Designing a minibinder against bacterial very short patch repair endonuclease

Target sequence: MADVHTKEQRSFNMSKVRSSNTKPEVKLRKALFAERFRYSLHNKKLPGKPDIVLRKYKTIIQVNGCFWHGHEGCRYFIIPKTRTEFWTHKITGTANRDKINNKKLTDLGWKVITVWECDLKTDKFEETLLEVFEQIKNES

Starting binder: DEEDEEEMEAAEEMMEEMMERVMKRSKSPSLKDAMKSAMKMALSMAKNSKDPEEVFAMFMKMHMEFMDEVDEQ

Every structure here, and every verdict on whether a change helped or hurt binding, came from computation rather than measurement.

Round 1. We began with E17K/A34Y, and the binder was predicted to engage the target far less readily. No reliable complex emerged. In the starting template, E17 on the first helix had rested against target P80, K81 and T82 and hydrogen-bonded to the backbone of the latter two. Lysine probably could not take over that role, although tyrosine also added considerable bulk at the second helix's A34, which had made no consistent contact.

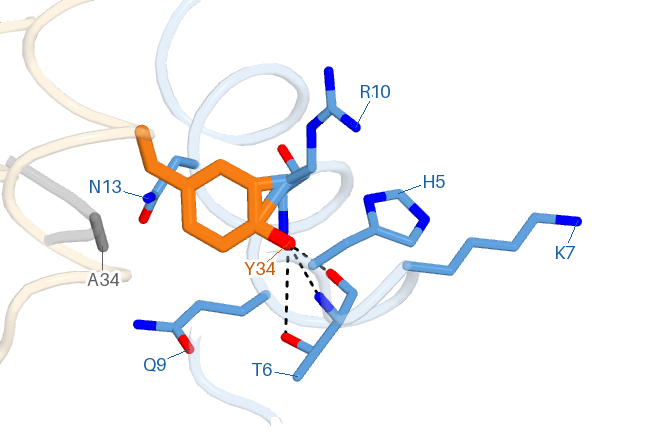
A34Y near target Q9, R10 and N13, with the old side chain gray, the new one orange and target residues blue. Throughout, dashed lines are the polar contacts of just the one model drawn; some don't hold up in repeat predictions, and the text doesn't count them.

Round 2. In the E72P variant, predicted recognition of the target was better than in the template. Neither residue at this position in the binder's tail touched the target consistently, so direct contacts did not explain the gain. Proline may have stiffened the tail. Elsewhere, binder A11 met target W87 and binder E13 met target T82, while a few other contacts lapsed. This became the template.

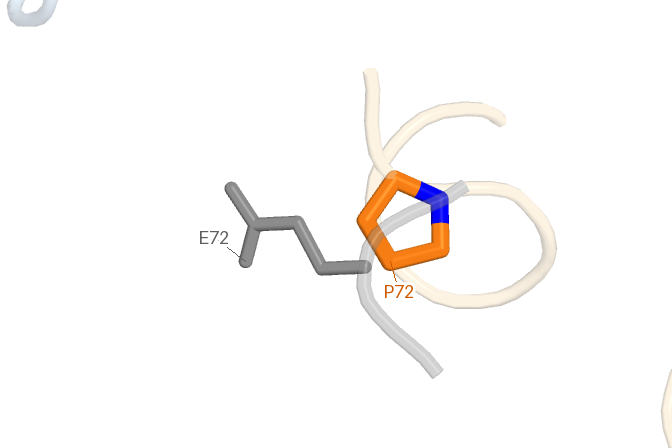
E72P, with no target residue close enough to be drawn.

Round 3. Here is what E7A/D33N/D71A/Q73S did: it lowered predicted affinity. Binder E7 had lain against target F86 and formed a salt bridge with K90, whereas alanine only grazed F86. Serine 73 largely lost touch with target R75, alanine 71 kept its backbone hydrogen bond to that arginine, and position 33 stayed out of contact. Trimming the two contacting side chains may have been the cost. We kept the template.

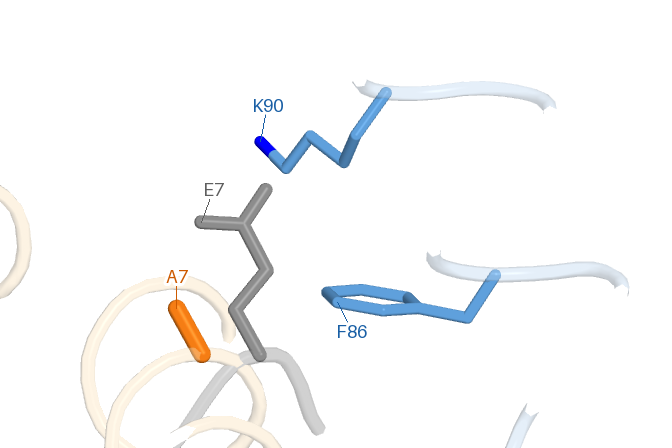
E7A beside target F86 and K90.

Round 4. E9K/S30K/M64E/D71E was worth a look, because it impaired modelled binding. Lysine 9 turned a salt bridge with target R83 into a meeting of like charges. On the third helix, M64 had nestled among target Y76, E117, C118 and K121; glutamate there paired with K121 but also faced the negative E117. Lysine 30 made no lasting contact, and glutamate 71 added a salt bridge to target R75. The binder shifted, repulsion plausibly outweighing the new pairings, and the variant was dropped.

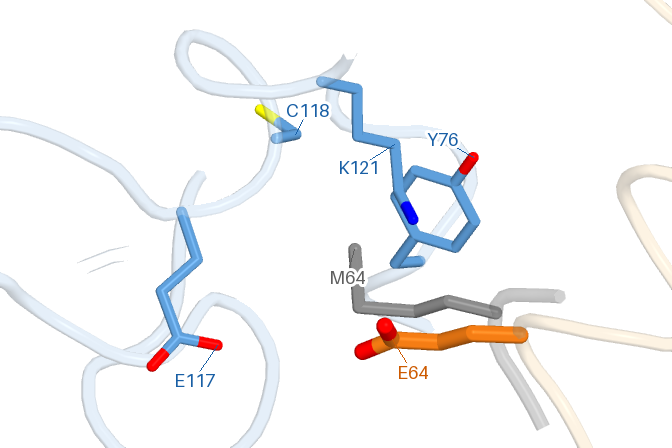
M64E among target Y76, E117, C118 and K121.

Round 5. Introducing A38K/M60F/M67E/D68E lowered predicted binding. Phenylalanine 60 extended methionine's contact with target F67 to C66, Y76 and E117. Glutamate 67 still leaned on target Y76, glutamate 68 preserved the bonds to R75, Y76 and K121, and position 38 remained off the interface. These contacts offered no clear explanation, though the binder moved and its first helix lost contacts with target W87 and T82. The template stood.

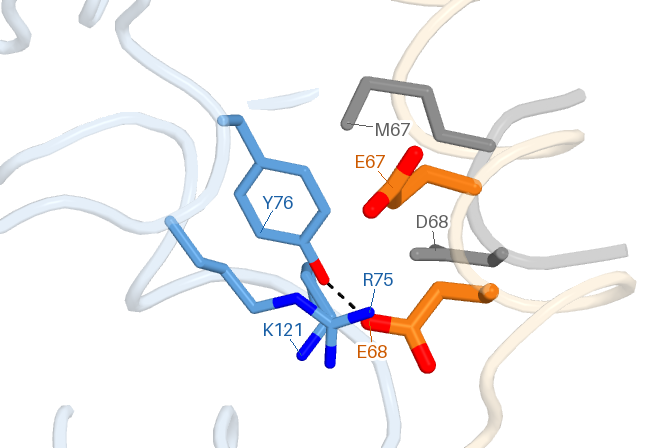
D68E and M67E beside target R75, Y76 and K121.

Round 6. With E6F/E9Q/M18H/A57H, the binder was expected to bind more readily. Phenylalanine 6 lay against target R83 and F86, where glutamate had scarcely reached R83. Histidine 18 exchanged contact with target F67 for contact with P80 and a hydrogen bond to the backbone of I78. Histidine 57 settled against target W68, which alanine had only brushed. Glutamine 9 gave up the salt bridge to R83. Covering the target's surface with rings may have repaid that loss, though no single substitution could be credited. All four were carried forward.

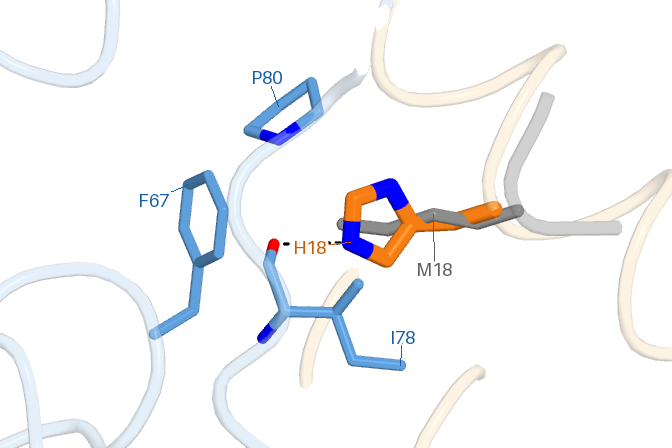
M18H near target F67, I78 and P80.

Round 7. In the E7L/H18F/L31F/K61W variant, modelled recognition was poorer than in the template. Phenylalanine 18 lost histidine's contacts, including a hydrogen bond its ring could not make, and phenylalanine 31 lost leucine's contact with target F12. Tryptophan 61 reached target L120 and K121 but sacrificed a salt bridge to E117. As the binder shifted, position 7 moved from target F86 to W68 and W87. The added hydrophobic bulk seemed to disturb the fit, and we left it behind.

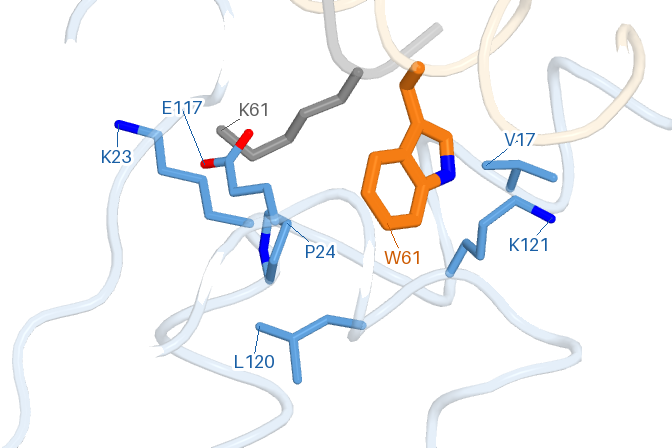
K61W among target P24, E117, L120 and K121.

Round 8. Next came D68T alone, and it reduced predicted affinity. Binder D68 had formed salt bridges with both target R75 and K121 while hydrogen-bonding to Y76. Threonine could still hydrogen-bond to Y76 and K121, but it had no charge to offer, and binder E65 lost its salt bridge to K121 too. This positive patch appeared to want a carboxylate, so aspartate stayed.

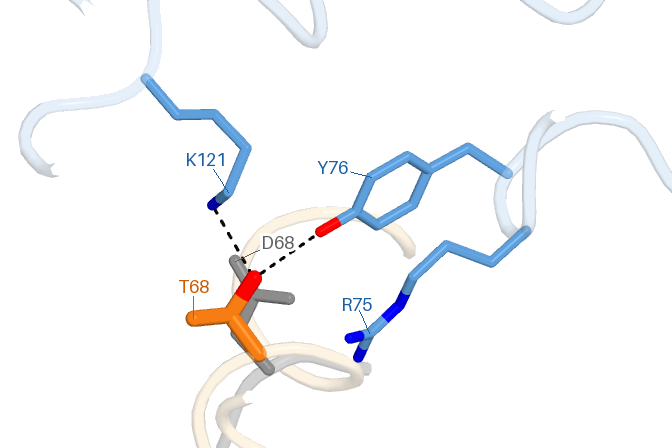
D68T beside target R75, Y76 and K121.

Round 9. H57I deserved a look, because it weakened computed binding. Histidine had rested on target W68, while isoleucine found no stable partner. A flat ring probably suited the tryptophan better than a branched aliphatic chain did. Since nothing else was substituted, this was direct evidence for histidine, and we retained it.

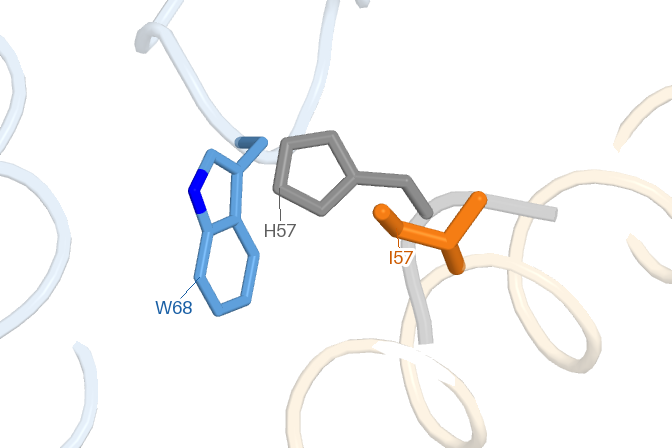
H57I near target W68.

Round 10. Introducing M60I/M64T lowered predicted binding sharply. Isoleucine 60 still touched target F67 and W68. Threonine 64 kept target Y76 but lost methionine's reach to C118 and K121. The binder shifted, and its M14 lost target W68. Two flexible side chains had become shorter, branched ones on the same helical face, but this round could not divide the cost between them. The template was unchanged.

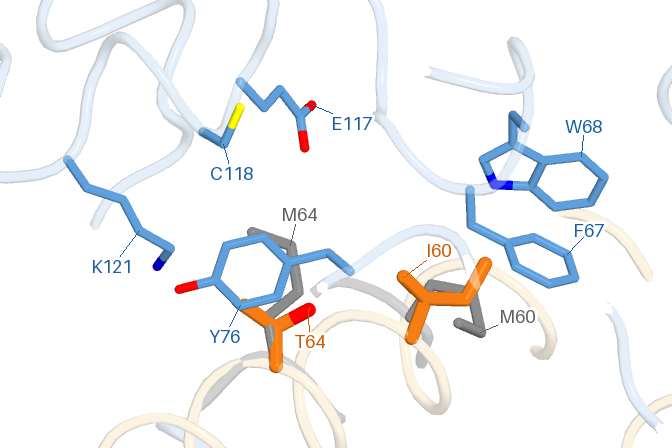
M64T and M60I near target F67, W68, Y76 and K121.

Round 11. Carrying R21H/F56M/D71E/Q73E, the binder was predicted to bind less readily. Histidine 21 lost arginine's contact with target I78. Methionine 56 touched target F67 and W87 as well as W68, but binder M14 lost F67 and W68, perhaps crowded out of that aromatic cluster. Glutamate 71 behaved like aspartate, and position 73 traded packing against target R75 for a backbone hydrogen bond. We set this variant aside.

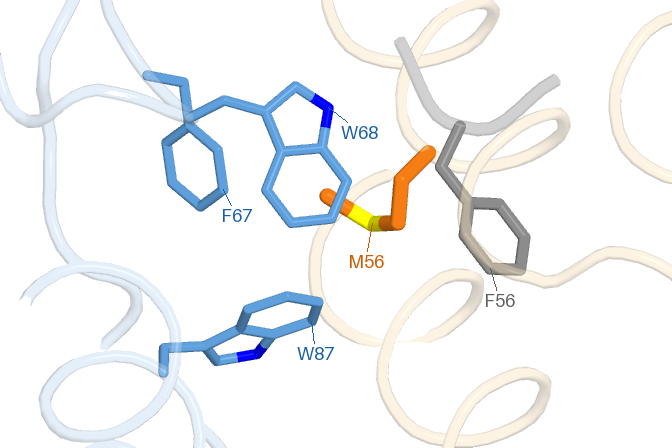
F56M beside target F67, W68 and W87.

Round 12. In the variant with only M60I, predicted recognition fell below the template's. Position 60 again kept target F67 and W68, but its surroundings changed: binder M14 lost W68, H18 moved from target P80 to I78, and M64 lost target C118. Isoleucine branches close to the backbone and is less adaptable than methionine, so it may have reached the same partners at its neighbours' expense. Methionine stayed.

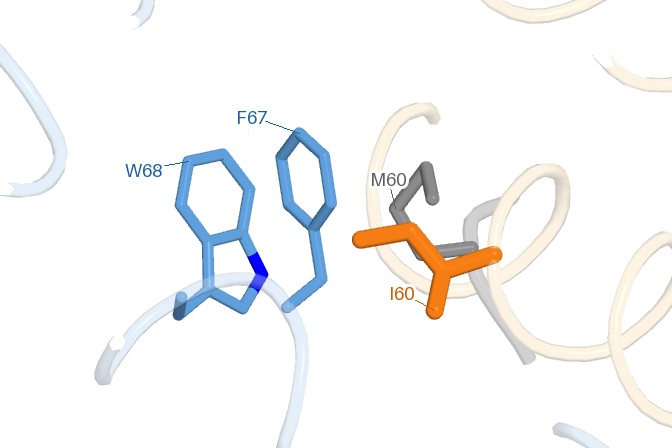
M60I against target F67 and W68.

Round 13. As for A34D/H57V/M60I/Q73E, it cut predicted affinity steeply. No dependable binding arrangement was found. The template's contacts from H57 to target W68, M60 to F67 and W68, and Q73 to R75 were all at stake, and a charge had replaced the small A34. Replacing H57 or M60 had already hurt separately, so those costs may have compounded. Nothing was carried forward.

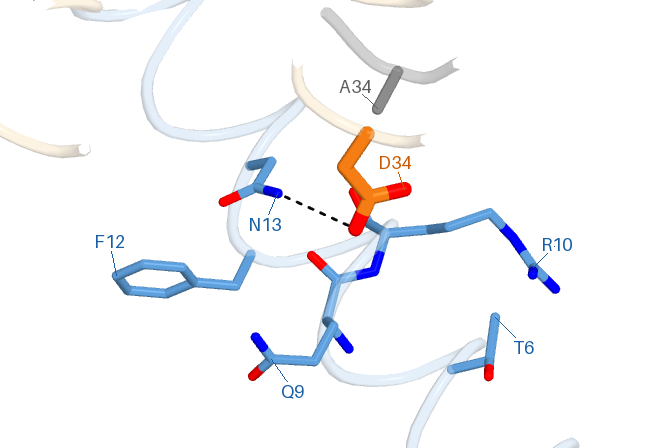
A34D near target Q9, R10, F12 and N13.

Round 14. H63F/M64T merited a look, because it improved modelled binding. Histidine 63 had made no lasting contact, whereas phenylalanine met target I78, a natural hydrophobic partner. Threonine 64 kept target Y76, gave up C118 and hydrogen-bonded to K121. The same threonine had fared badly in round 10, so its value may have depended on its neighbours, or phenylalanine may have supplied the gain. Binder H18 also moved from target P80 to F67. The pair entered the template.

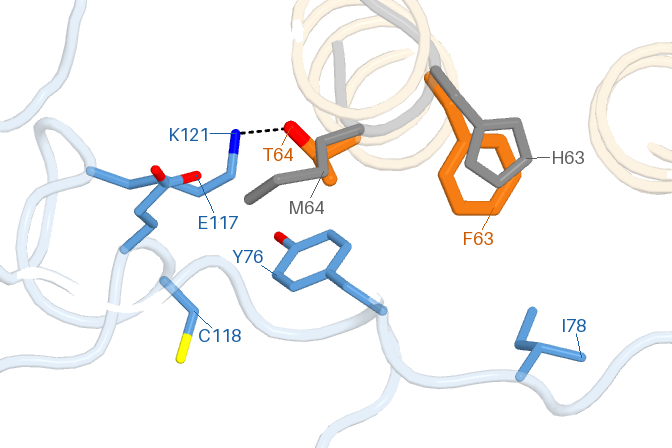
M64T and H63F near target Y76, I78 and K121.

Round 15. Introducing E7A/R21W/S30R/K61A lowered expected binding. Alanine 7 again barely reached target F86, and alanine 61 lost lysine's contacts with target S20 and P24. Tryptophan 21 kept target I78 and removed a positive charge near K81, but binder F63 lost I78. Arginine 30 merely grazed target R10. Lost packing probably outweighed any electrostatic relief, and the template remained.

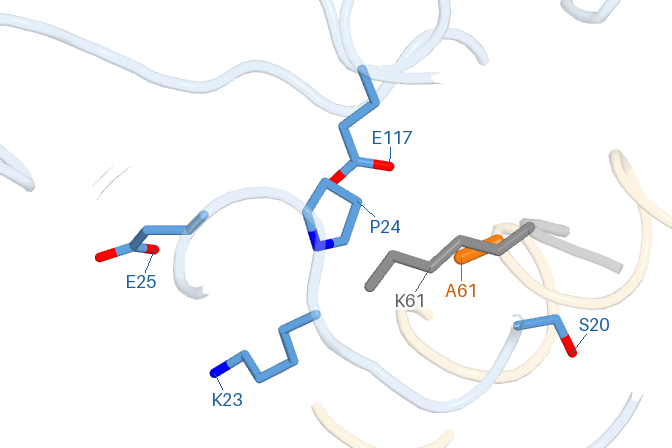
K61A near target S20, P24 and E117.

Round 16. With E17R/S30V, the binder was predicted to bind far less readily. No credible complex was obtained. Binder S30 had no regular partner, but E17 had been hydrogen-bonding to the backbone of target K81 and T82. Arginine, like lysine in round 1, could not accept hydrogen bonds from backbone amides. That parallel implicated position 17, although neither round changed it alone. We kept the template.

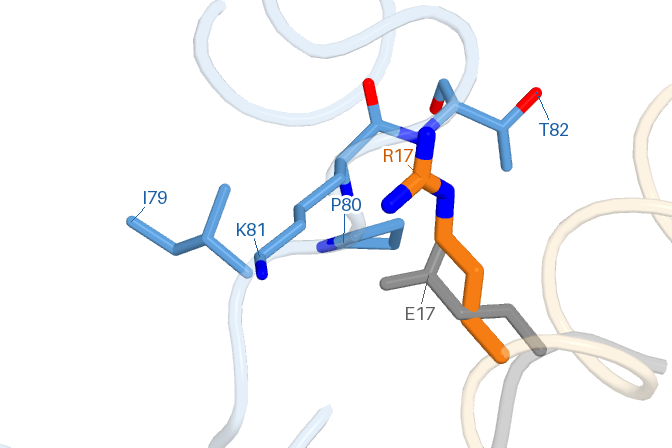
E17R laid onto the earlier design's pose, beside target P80, K81 and T82.

Round 17. In the F56A/M60I variant, computed recognition was far poorer than in the template. Again the binder found no convincing placement. F56 had pressed against target W68, and M60 against both F67 and W68. Removing the ring while adding an already unfavourable isoleucine probably left too little support for these aromatics. The variant was discarded.

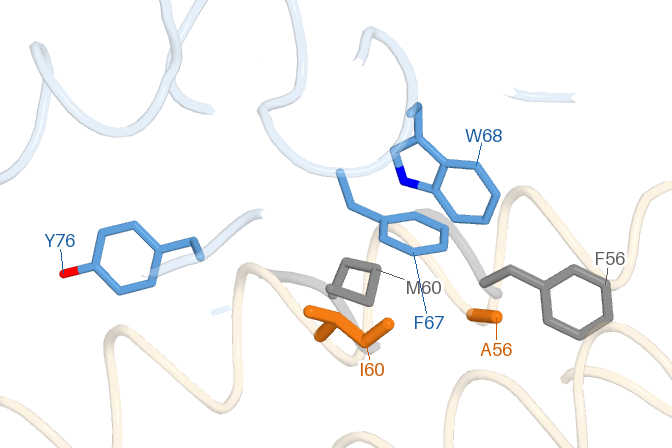
M60I and F56A laid onto the earlier design's pose, near target F67, W68 and Y76.

Round 18. Here is what M60I/K61D did: it greatly lowered predicted affinity. Isoleucine 60 held target F67 but lost W68. Aspartate 61 abandoned lysine's contacts with target S20 and P24 and put a negative charge near E117. Binder E13 also lost its hold on target T82. Repulsion plausibly added to the isoleucine's cost, and we kept the template.

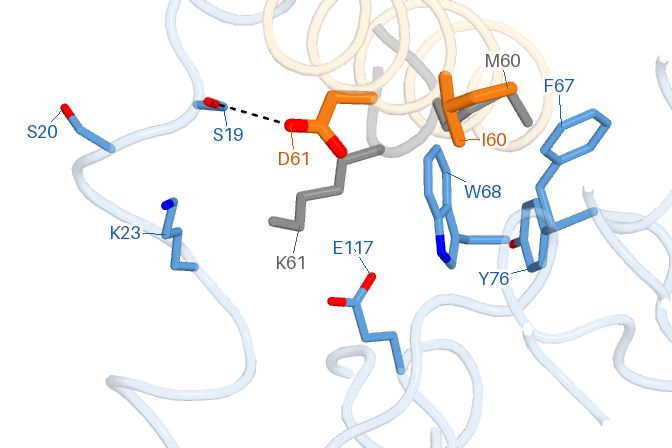
K61D and M60I near target S20, F67, W68 and E117.

The best design was therefore the template from round 14, carrying E6F/E9Q/M18H/A57H/H63F/M64T/E72P. It was predicted to bind far better than the starting binder, with a confidently modelled interface.

Final binder: DEEDEFEMQAAEEMMEEHMERVMKRSKSPSLKDAMKSAMKMALSMAKNSKDPEEVFHMFMKMFTEFMDEVDPQ

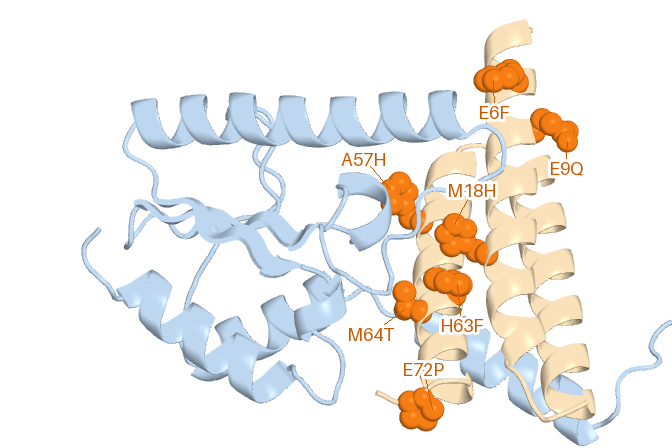
The final complex, with the target pale blue, the binder pale orange and side chains that differ from the start as orange spheres.

So what did this target want? The predictions favoured close coverage of its aromatic residues. Binder M14, F56, H57 and M60 covered the cluster of target F67, W68 and W87, while small alanines at 10 and 11 sat against W87. Single substitutions supported histidine at 57 and methionine at 60 over isoleucine. Phenylalanines at 6 and 63, meeting target F86 and I78, arrived in successful combinations, as did H18 and T64. Proline at 72 helped without a direct contact.

Around that core, the predictions favoured acidic side chains in particular places: E17 at the backbone of target K81 and T82, E13 beside R83, and D68 between R75 and K121, with only the last tested alone. They argued against positive charge at binder position 17, negative charge at 61 or 64 near target E117, larger residues at 34, and trimming 7, 56 or 61 to alanine, although each of those warnings came from combined substitutions.